# Minibinder mutations against a bacterial N-acetyltransferase domain

The target was an N-acetyltransferase domain-containing protein from Bacteria, and the sequence used may be one domain of a longer protein. Enzymes of this family move an acetyl group from acetyl-CoA onto an amine.

Target sequence: MDNELILKKVDESNFIECFNLKLGCGQDKFVSHPIRSLAQAYVYYNQCTPFAIYKETTIVGYVMVIYDYDEETYNIWHLMIDEKYQGKGYGTEAVKLCIEYIKSKPFGKSNDIILTCSIENSHAMHIYEKLGFIDTNKRDDDEIIMKLVI

The binder was a 71-residue minibinder that placed its first and third helices against the target.

Starting binder sequence: MTYDDLLYQFNRVTQIRDEEERAEAARRNIRHIAAFLAENPGYPPEQRGNLREVSDILIEMVEDYEARAAQ

This is the structural model for those sequences.
């Protein structure tokens, strides 16, 4: 009930509220703002789906699912929860919803899901491990690349 | 044009698939944003920042198109 979230594709009815989502102080170093993320969707329109994250009728966050045709992997990108709604498990539930969306194979048929998190974010790493993500031992700067096989 | 109108314009520009048509629409969006910012220097700073970021993205779209069209 309290964690019952819905992913809705970003469209004309909700994109402005996505632009107004706010990261906490210092968090913008780790997550692209939805304005930039949505601009990337125009470049990659045949391989990505940007989502607004809803709790009932309120947008509480944003996430993008993107498929990498060269690596043949799905990626969960740019997950953010508005600072007013952080600490409620919404990020974890959003990742679960992204996994279910990816199971529908909206782009390629890969069973591989990639995400990254800061090596300094042990809380997020623990959450992703409980969801079945495994550290690939690959690094992208200060980020750990984690993989789930569905 | 209101602040919201400029963002709706941006959303429509990003959905145009014809590259020449999209570049022309992007140039109009850029001009409308510039006019709005000049006419509304007291508008809330966060919203003005959002419009500047949108304008920068539109400029990148136009420059990318012009580079490809020149090849």
């Amino acid at each position: 009930m309290d964690n019952e979230l819905i992913l809705k594709k970003v469209d004309e009815s909700n994109f402005i509220e996505c632009f107004n989502l706010k990261l906490g102080c210092g968090q913008d170093k780790f997550v692209s703002h939805p304005i930039r993320s949505l601009a990337q969707a125009y470049v990659y329109y045949n391989q990505c789906t940007p989502f607004a994250i809803y709790k009932e009728t309120t947008i509480v966050g944003y996430v993008m699912v993107i498929y990498d045709y060269d690596e043949e992997t799905y990626n969960i990108w740019h997950l953010m929860i508005d600072e007013k709604y952080q600490g409620k498990g919404y990020g974890t539930e959003a990742v679960k919803l992204c996994i279910e969306y990816i199971k529908s194979k909206p782009f390629g048929k890969s069973n591989d899901i990639i995400l990254t998190c800061s090596i300094e974010n042990s809380h997020a790493m623990h959450i992703y491990e409980k969801l079945g993500f495994i550290d690939t031992n690959k690094r992208d700067d200060d980020e750990i690349i984690m993989k789930l096989v569905i | 044009m209101t602040y919201d109108d400029l963002l709706y314009q941006f959303n429509r520009v990003t959905q145009i698939r014809d590259e020449e048509e999209r570049a022309e629409a992007a140039r109009r969006n850029i001009r409308h944003i510039a006019a709005f910012l000049a006419e509304n220097p007291g508008y809330p700073p966060e919203q003005r920042g959002n419009l500047r970021e949108v304008s920068d993205i539109l400029i990148e779209m136009v420059e990318d198109y012009e580079a490809r069209a020149a090849q």

The site on the target was built largely from two helical stretches. One supplied F15, I16, F19 and N20, and the other supplied I35, R36, L38, A39 and Y42. Loop residues V10, D11, E12, K22, H33 and Y45 lay around them. The surface was therefore mixed: greasy and aromatic in the middle, with acidic residues at one edge and the basic residues K22 and R36 elsewhere.

In the starting design, helix 1 of the binder covered much of the greasy surface with L7, Y8 and F10, while N11 touched the target's F15 and T14 touched its Y42. R17, in the loop after helix 1, rested on the target's Y45. Helix 3 brought acidic residues to the target's basic ones: E46 paired with K22, and E53 and E60 with R36. N50 and I57 added contacts around the target's I35.

The structures were predicted, and the changes in binding came from a computational model that scored those interfaces; nothing was measured. Each mutant below was built on the running best at that point.

## 1. L7F

With L7F installed, the mutant was predicted to be an inferior binder to the starting design. L7 sat on helix 1 of the binder and packed against F15, I16 and F19 of the target, a thoroughly hydrophobic patch. Phenylalanine kept the greasy character but was bulkier, and the model did not settle on a reliable placement for it. The extra size may have suited this patch poorly. The starting design stayed the running best, with leucine at 7.

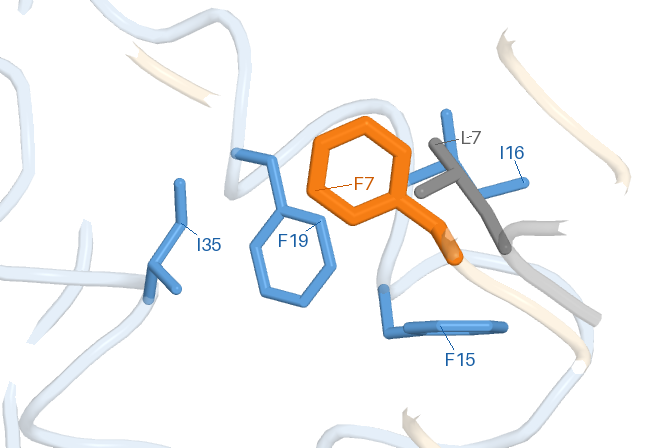
Close-up of L7F, with the old side chain in gray, the new one in orange and target residues F15, I16, F19 and I35 in blue. Each close-up shows one of several predicted models, with close polar atoms joined by dashes; a bond that most other predictions lack is treated as absent in the text.

## 2. F10R

Judged against the running best, F10R was predicted to confer diminished binding to the target. F10 lay on helix 1 of the binder, where its ring packed against F19 of the target. Arginine replaced that ring with a long, positively charged chain, and its position at the interface could not be modelled with confidence. A likely reason for the drop was the cost of setting a charge against an aromatic neighbour. F10 was kept.

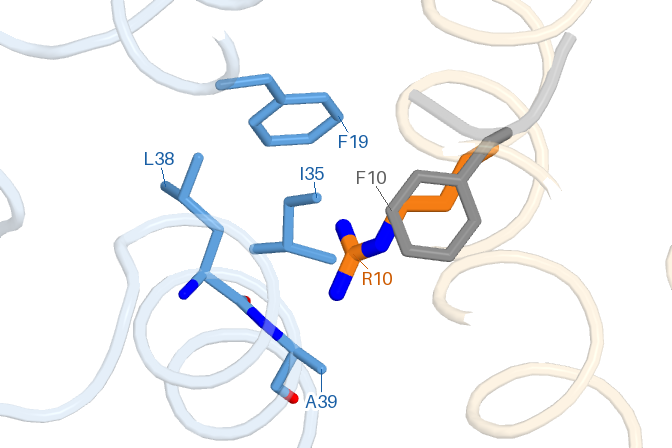
Close-up of F10R, laid onto the earlier design's pose, with target residues F19, I35, L38 and A39.

## 3. T14D/R22L

The binder was altered by T14D/R22L, and its grip on the target was predicted to be loosened. T14, towards the end of helix 1, touched the target's Y42. R22, on helix 2, had no lasting contact with the target in the running best. Neither new side chain could be placed reliably. Aspartate brought a negative charge to a spot beside an aromatic ring, which may have hurt, but the two mutations were made together and their effects could not be separated. Both were dropped.

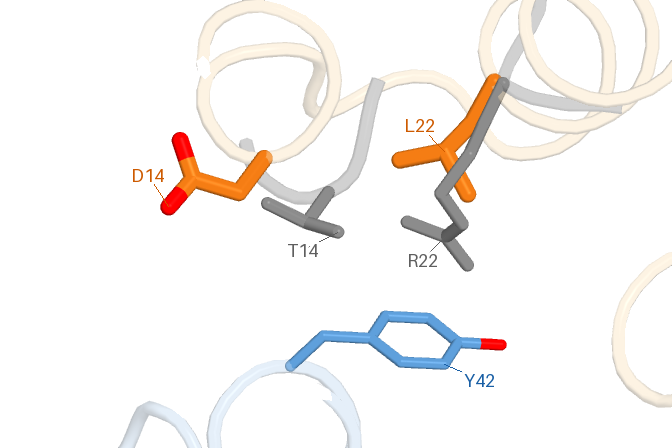
Close-up of T14D/R22L, laid onto the earlier design's pose, with target residue Y42.

## 4. N11W

With N11W, binding was predicted to improve by a large margin. N11, on helix 1 of the binder, had touched only F15 of the target. The tryptophan that replaced it kept F15 and also reached V10, D11 and E12, so it covered the loop next to the helix as well. The gain probably came from the large aromatic surface, which a small polar asparagine could not offer. N11W was carried forward, and the binder with W11 became the running best.

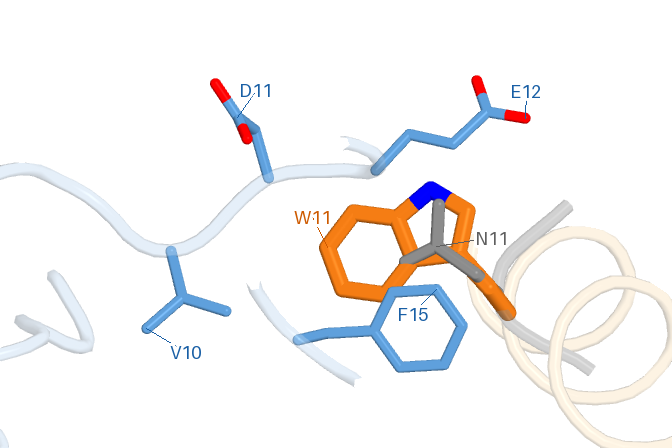
Close-up of N11W, with target residues V10, D11, E12 and F15.

## 5. Y8W/R22Q

With Y8W/R22Q installed, the mutant was predicted to be a far inferior binder. Y8, on helix 1, packed against E12, F15 and I16 of the target, while R22, on helix 2, now rested on the target's Y42. The model gave no dependable position for either replacement. Tryptophan is larger than tyrosine and lacks its hydroxyl, and glutamine lacks arginine's charge, so either change could have contributed. The pair did not show which mattered more. Y8 and R22 both stayed.

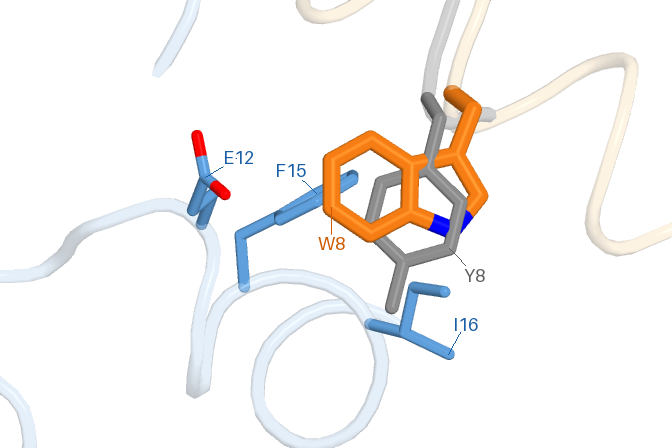
Close-up of Y8W, with target residues E12, F15 and I16.

## 6. W11F

Judged against the running best, W11F was predicted to confer diminished binding to the target. The mutation kept an aromatic ring at position 11 of the binder but made it smaller. F11 still packed against D11, E12 and F15 of the target, yet lost V10. Elsewhere, the binder's F10 picked up the target's A39, which did not make up the difference. The smaller surface of phenylalanine was the plausible reason. W11 remained in the running best.

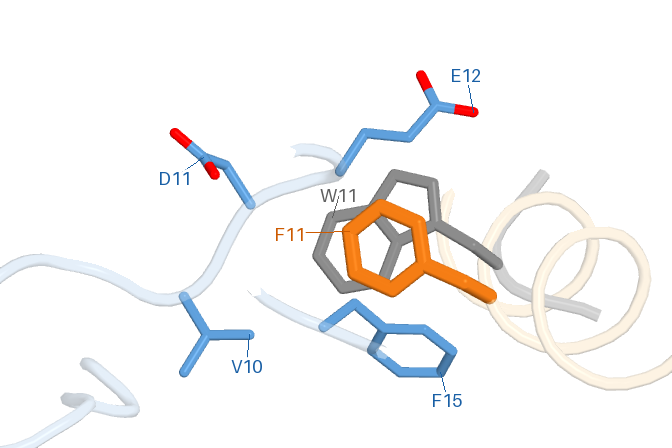
Close-up of W11F, with target residues V10, D11, E12 and F15.

## 7. L7I/W11H

The binder was altered by L7I/W11H, and its grip on the target was predicted to be greatly loosened. Both positions lay on helix 1: L7 against F15, I16 and F19 of the target, and W11 against V10, D11, E12 and F15. Neither isoleucine nor histidine was given a trustworthy placement. Histidine is smaller and more polar than tryptophan, which may have cost some of the greasy contact, but the share due to L7I was unknown. The running best was unchanged.

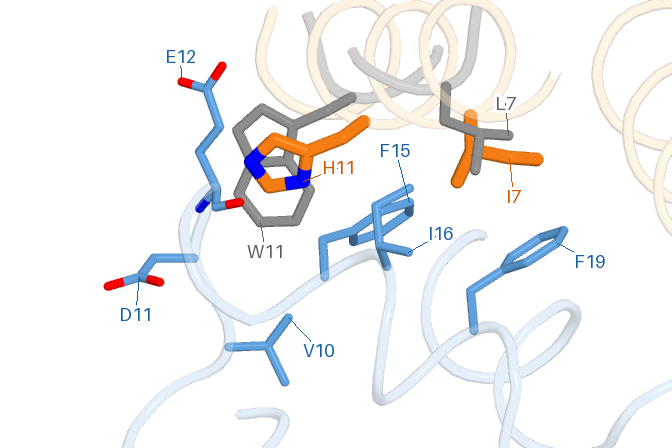
Close-up of L7I/W11H, with target residues V10, D11, E12, F15, I16 and F19.

## 8. R12N

With R12N, binding was predicted to hold about steady. R12 was on helix 1 of the binder, but it only grazed E12 of the target. Asparagine was shorter and uncharged, and it lost even that slight contact. Since so little had been there to lose, a neutral result was reasonable, although arginine and glutamate carry opposite charges and might have been expected to matter to each other. The mutation was not adopted, and R12 stayed.

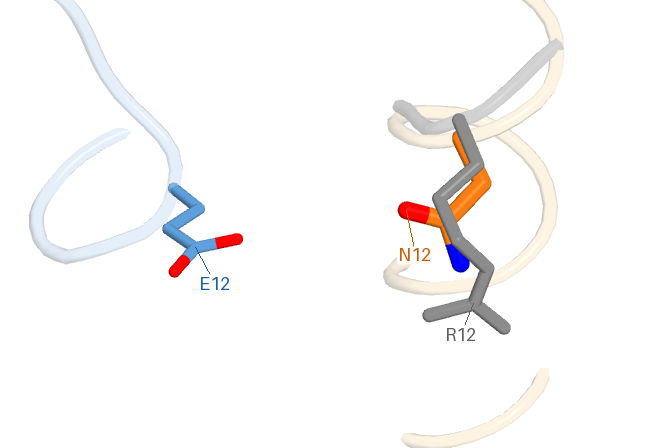
Close-up of R12N, with target residue E12.

## 9. R17F

With R17F installed, the mutant was predicted to be an inferior binder. R17 sat in the loop after helix 1 and rested on the target's Y45. Phenylalanine rested on the same tyrosine, so the listed contact survived and did not explain the decline. One difference that might have counted was the loss of arginine's positive charge. R17 was retained in the running best.

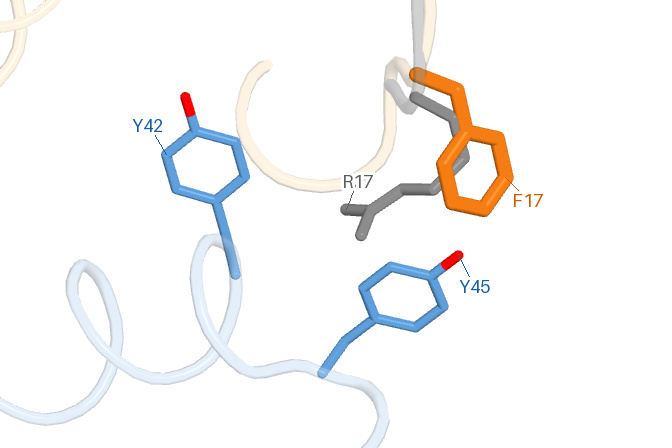
Close-up of R17F, with target residues Y42 and Y45.

## 10. L7Y

Judged against the running best, L7Y was predicted to confer much diminished binding to the target. Tyrosine at position 7 of the binder still packed against F15, I16 and F19, the same target residues that leucine had covered. The contacts therefore gave no account of so large a drop. Tyrosine is bulkier than leucine and carries a polar hydroxyl, and either feature might have been unwelcome in this greasy patch. Leucine stayed.

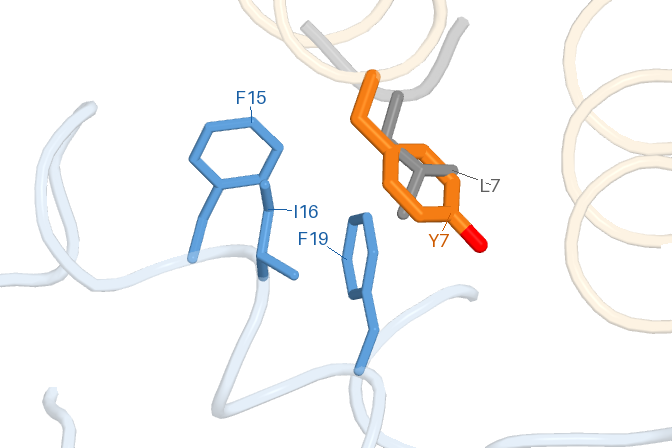
Close-up of L7Y, with target residues F15, I16 and F19.

## 11. R17L

The binder was altered by R17L, and its grip on the target was predicted to be loosened. The loop arginine had rested on Y45 of the target; leucine, shorter and uncharged, kept no lasting contact there. As with phenylalanine at this position, the positive charge was gone, and here the contact went with it. The running best kept R17.

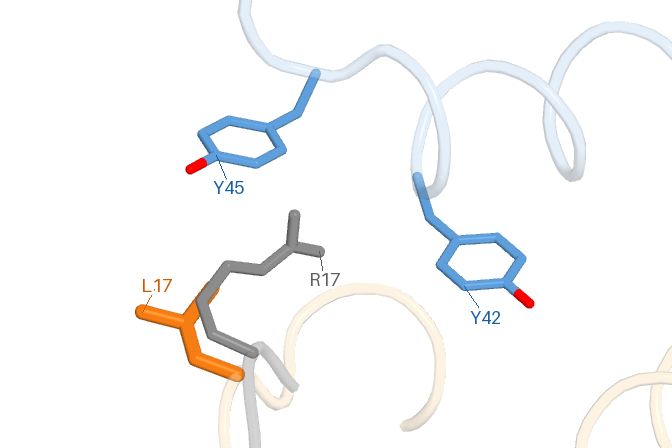
Close-up of R17L, with target residues Y42 and Y45.

## 12. L7Y/R17L

With L7Y/R17L, binding was predicted to weaken greatly. This mutant joined two mutations already tried singly on the same running best, one in the greasy patch around the target's F15, I16 and F19, the other beside its Y45. Neither new side chain could be positioned with confidence. Each mutation alone had also been predicted to weaken binding, so the joint result was consistent with both, and there was no sign that one rescued the other. Neither was carried forward.

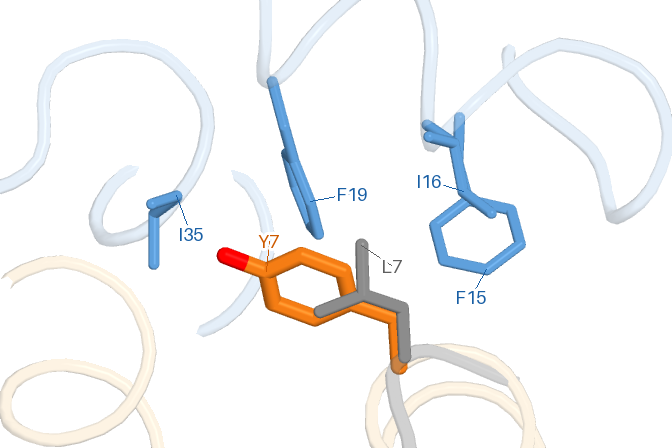
Close-up of L7Y from the L7Y/R17L mutant, with target residues F15, I16, F19 and I35.

## 13. F10E/E46L

With F10E/E46L installed, the mutant was predicted to be a far inferior binder. F10, on helix 1, packed against the target's F19. E46, on helix 3, both packed against the target's K22 and formed a salt bridge with it. The first mutation put a charge where a ring had been, and the second removed the charge that answered the lysine. Both changes looked unfavorable on simple chemical grounds, but no reliable pose was found and their effects were not separated. F10 and E46 stayed.

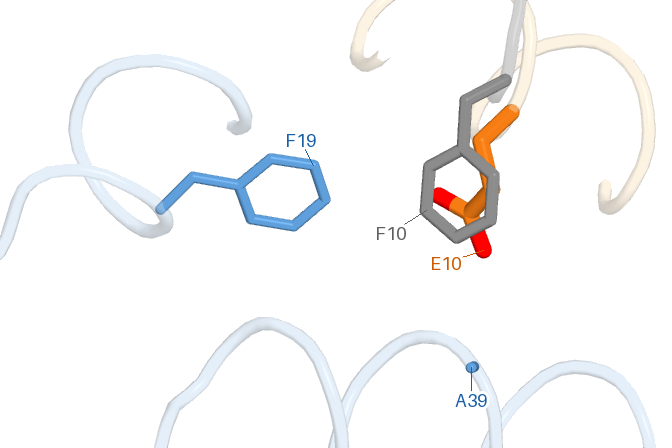
Close-up of F10E, with target residues F19 and A39.

## 14. Y3N/R12M

Judged against the running best, Y3N/R12M was predicted to confer about the same binding to the target. Both residues were on helix 1 of the binder and at the fringe of the interface: Y3 only brushed the target's N20, and R12 only brushed its E12. Asparagine and methionine made no lasting contact with the target. Little was lost, which probably explained the flat result, though opposing small effects could not be excluded. Y3 and R12 were kept.

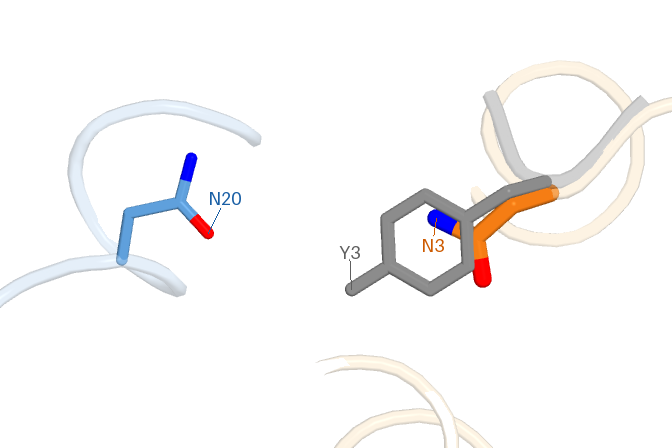
Close-up of Y3N, with target residue N20.

## 15. T14S

The binder was altered by T14S, and its grip on the target was predicted to be loosened. In the running best, T14 made only a slight contact with Y42 of the target. Serine packed against that tyrosine more firmly, and the binder's F10 gained the target's A39, so the contacts pointed the other way from the prediction. Serine lacks threonine's methyl group, and that small loss of greasy surface was one possible cause. T14 stayed.

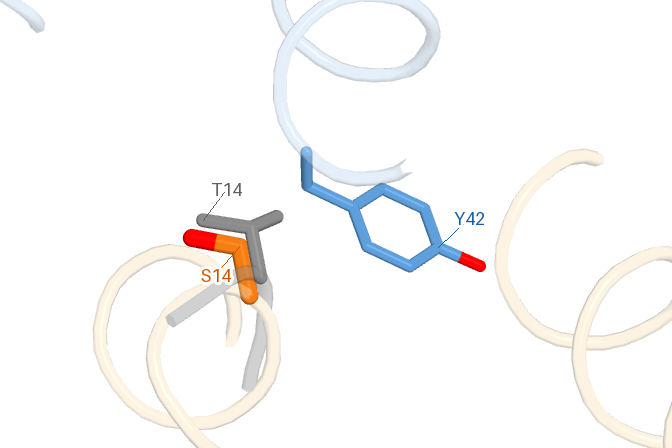
Close-up of T14S, with target residue Y42.

## 16. E46D

With E46D, binding was predicted to improve. E46, on helix 3 of the binder, had packed against the target's K22 and paired with its charge. Aspartate carried the same negative charge on a shorter side chain. It kept the salt bridge but not the packing, so the contact list did not show where the gain arose; the shorter chain may simply have suited the pairing better. E46D was carried forward, and the binder with W11 and D46 became the running best.

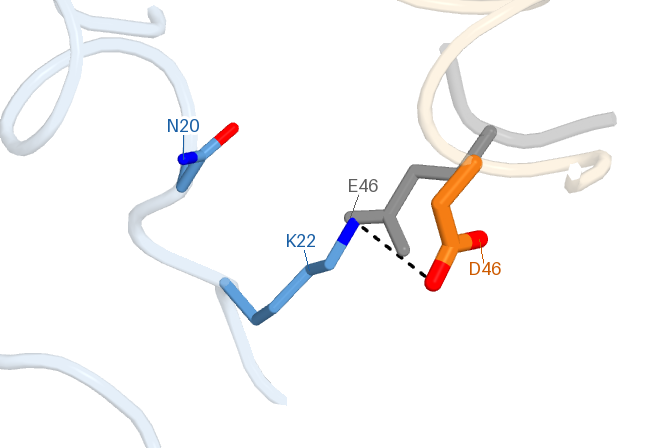
Close-up of E46D, with target residues N20 and K22.

## 17. T14I/I57V

With T14I/I57V installed, the mutant was predicted to be a far superior binder. On helix 1, I14 packed against L38, A39 and Y42 of the target, where threonine had only grazed Y42. On helix 3, V57 kept R36 but gave up I35 and A39. Around them, the binder's Y3 gained a hydrogen bond to the target's N20, W11 gained one to E12, and F10 reached I35, while L7 let go of F15 and I16, and Y8 of I16. The larger greasy side chain at 14 was a plausible source of the gain, but the mutations were never tested apart. Both were carried forward.

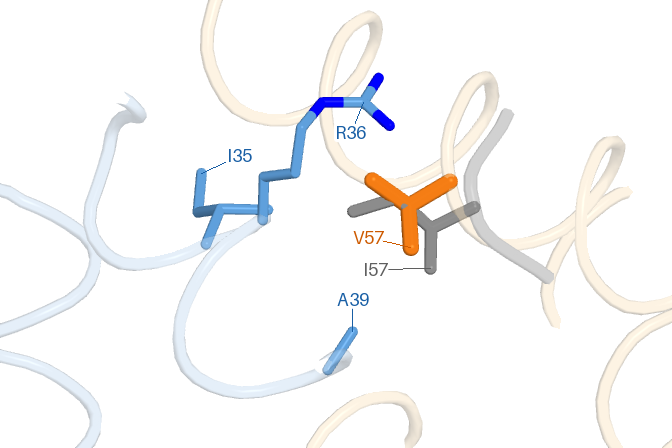
Close-up of I57V, with target residues I35, R36 and A39.

## Resulting design

The T14I/I57V mutant was the best design overall. It differed from the starting binder by N11W, T14I, E46D and I57V, and was predicted to bind far better.

Final binder sequence: MTYDDLLYQFWRVIQIRDEEERAEAARRNIRHIAAFLAENPGYPPDQRGNLREVSDVLIEMVEDYEARAAQ

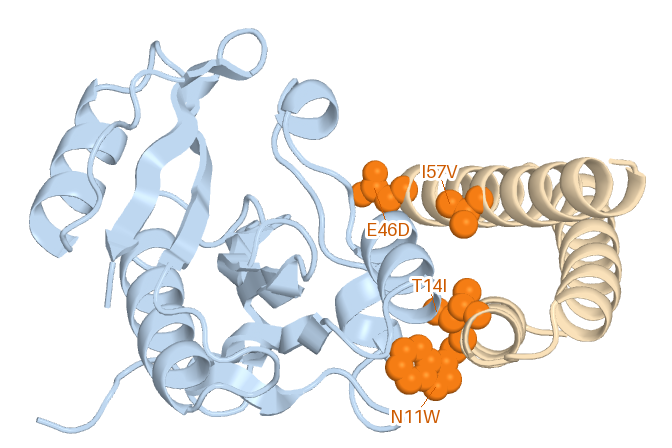
The whole final complex, with the target in pale blue, the binder in pale orange and the side chains that differ from the start as orange spheres.

## What this target wanted from a binder

The predictions favored a greasy, well-filled helix 1. Position 11 wanted a large aromatic residue: tryptophan beat both asparagine and phenylalanine in single mutants, and histidine fared badly alongside L7I. Position 7 favored leucine. Phenylalanine and tyrosine were each worse alone, while isoleucine was tried only with W11H. Position 10 favored phenylalanine against the target's F19; arginine was worse there, as was glutamate in a joint mutant.

Position 14 seemed to want a greasy side chain facing L38, A39 and Y42 of the target. Serine was worse alone, aspartate was worse together with R22L, and isoleucine was part of a large gain shared with I57V. Whether valine at 57 helped was therefore open. Tyrosine at 8 was best left alone, although its only replacement came with R22Q.

At the charged edges, the predictions favored an acid at 46 to meet the target's K22, with aspartate preferred to glutamate. Arginine at 17 outdid both phenylalanine and leucine beside the target's Y45. The acids E53 and E60 faced the target's R36 throughout but were never varied, so keeping them was sensible rather than proven. Positions 3 and 12 tolerated change while they sat at the fringe, though Y3 later gained a hydrogen bond to N20 and deserved more care from then on.

The main things to avoid were charges in the greasy patch, shrinking the aromatic residue at 11, and swapping L7 for a ring. Contacts alone were an incomplete guide: L7Y and R17F kept theirs and were still predicted to be worse.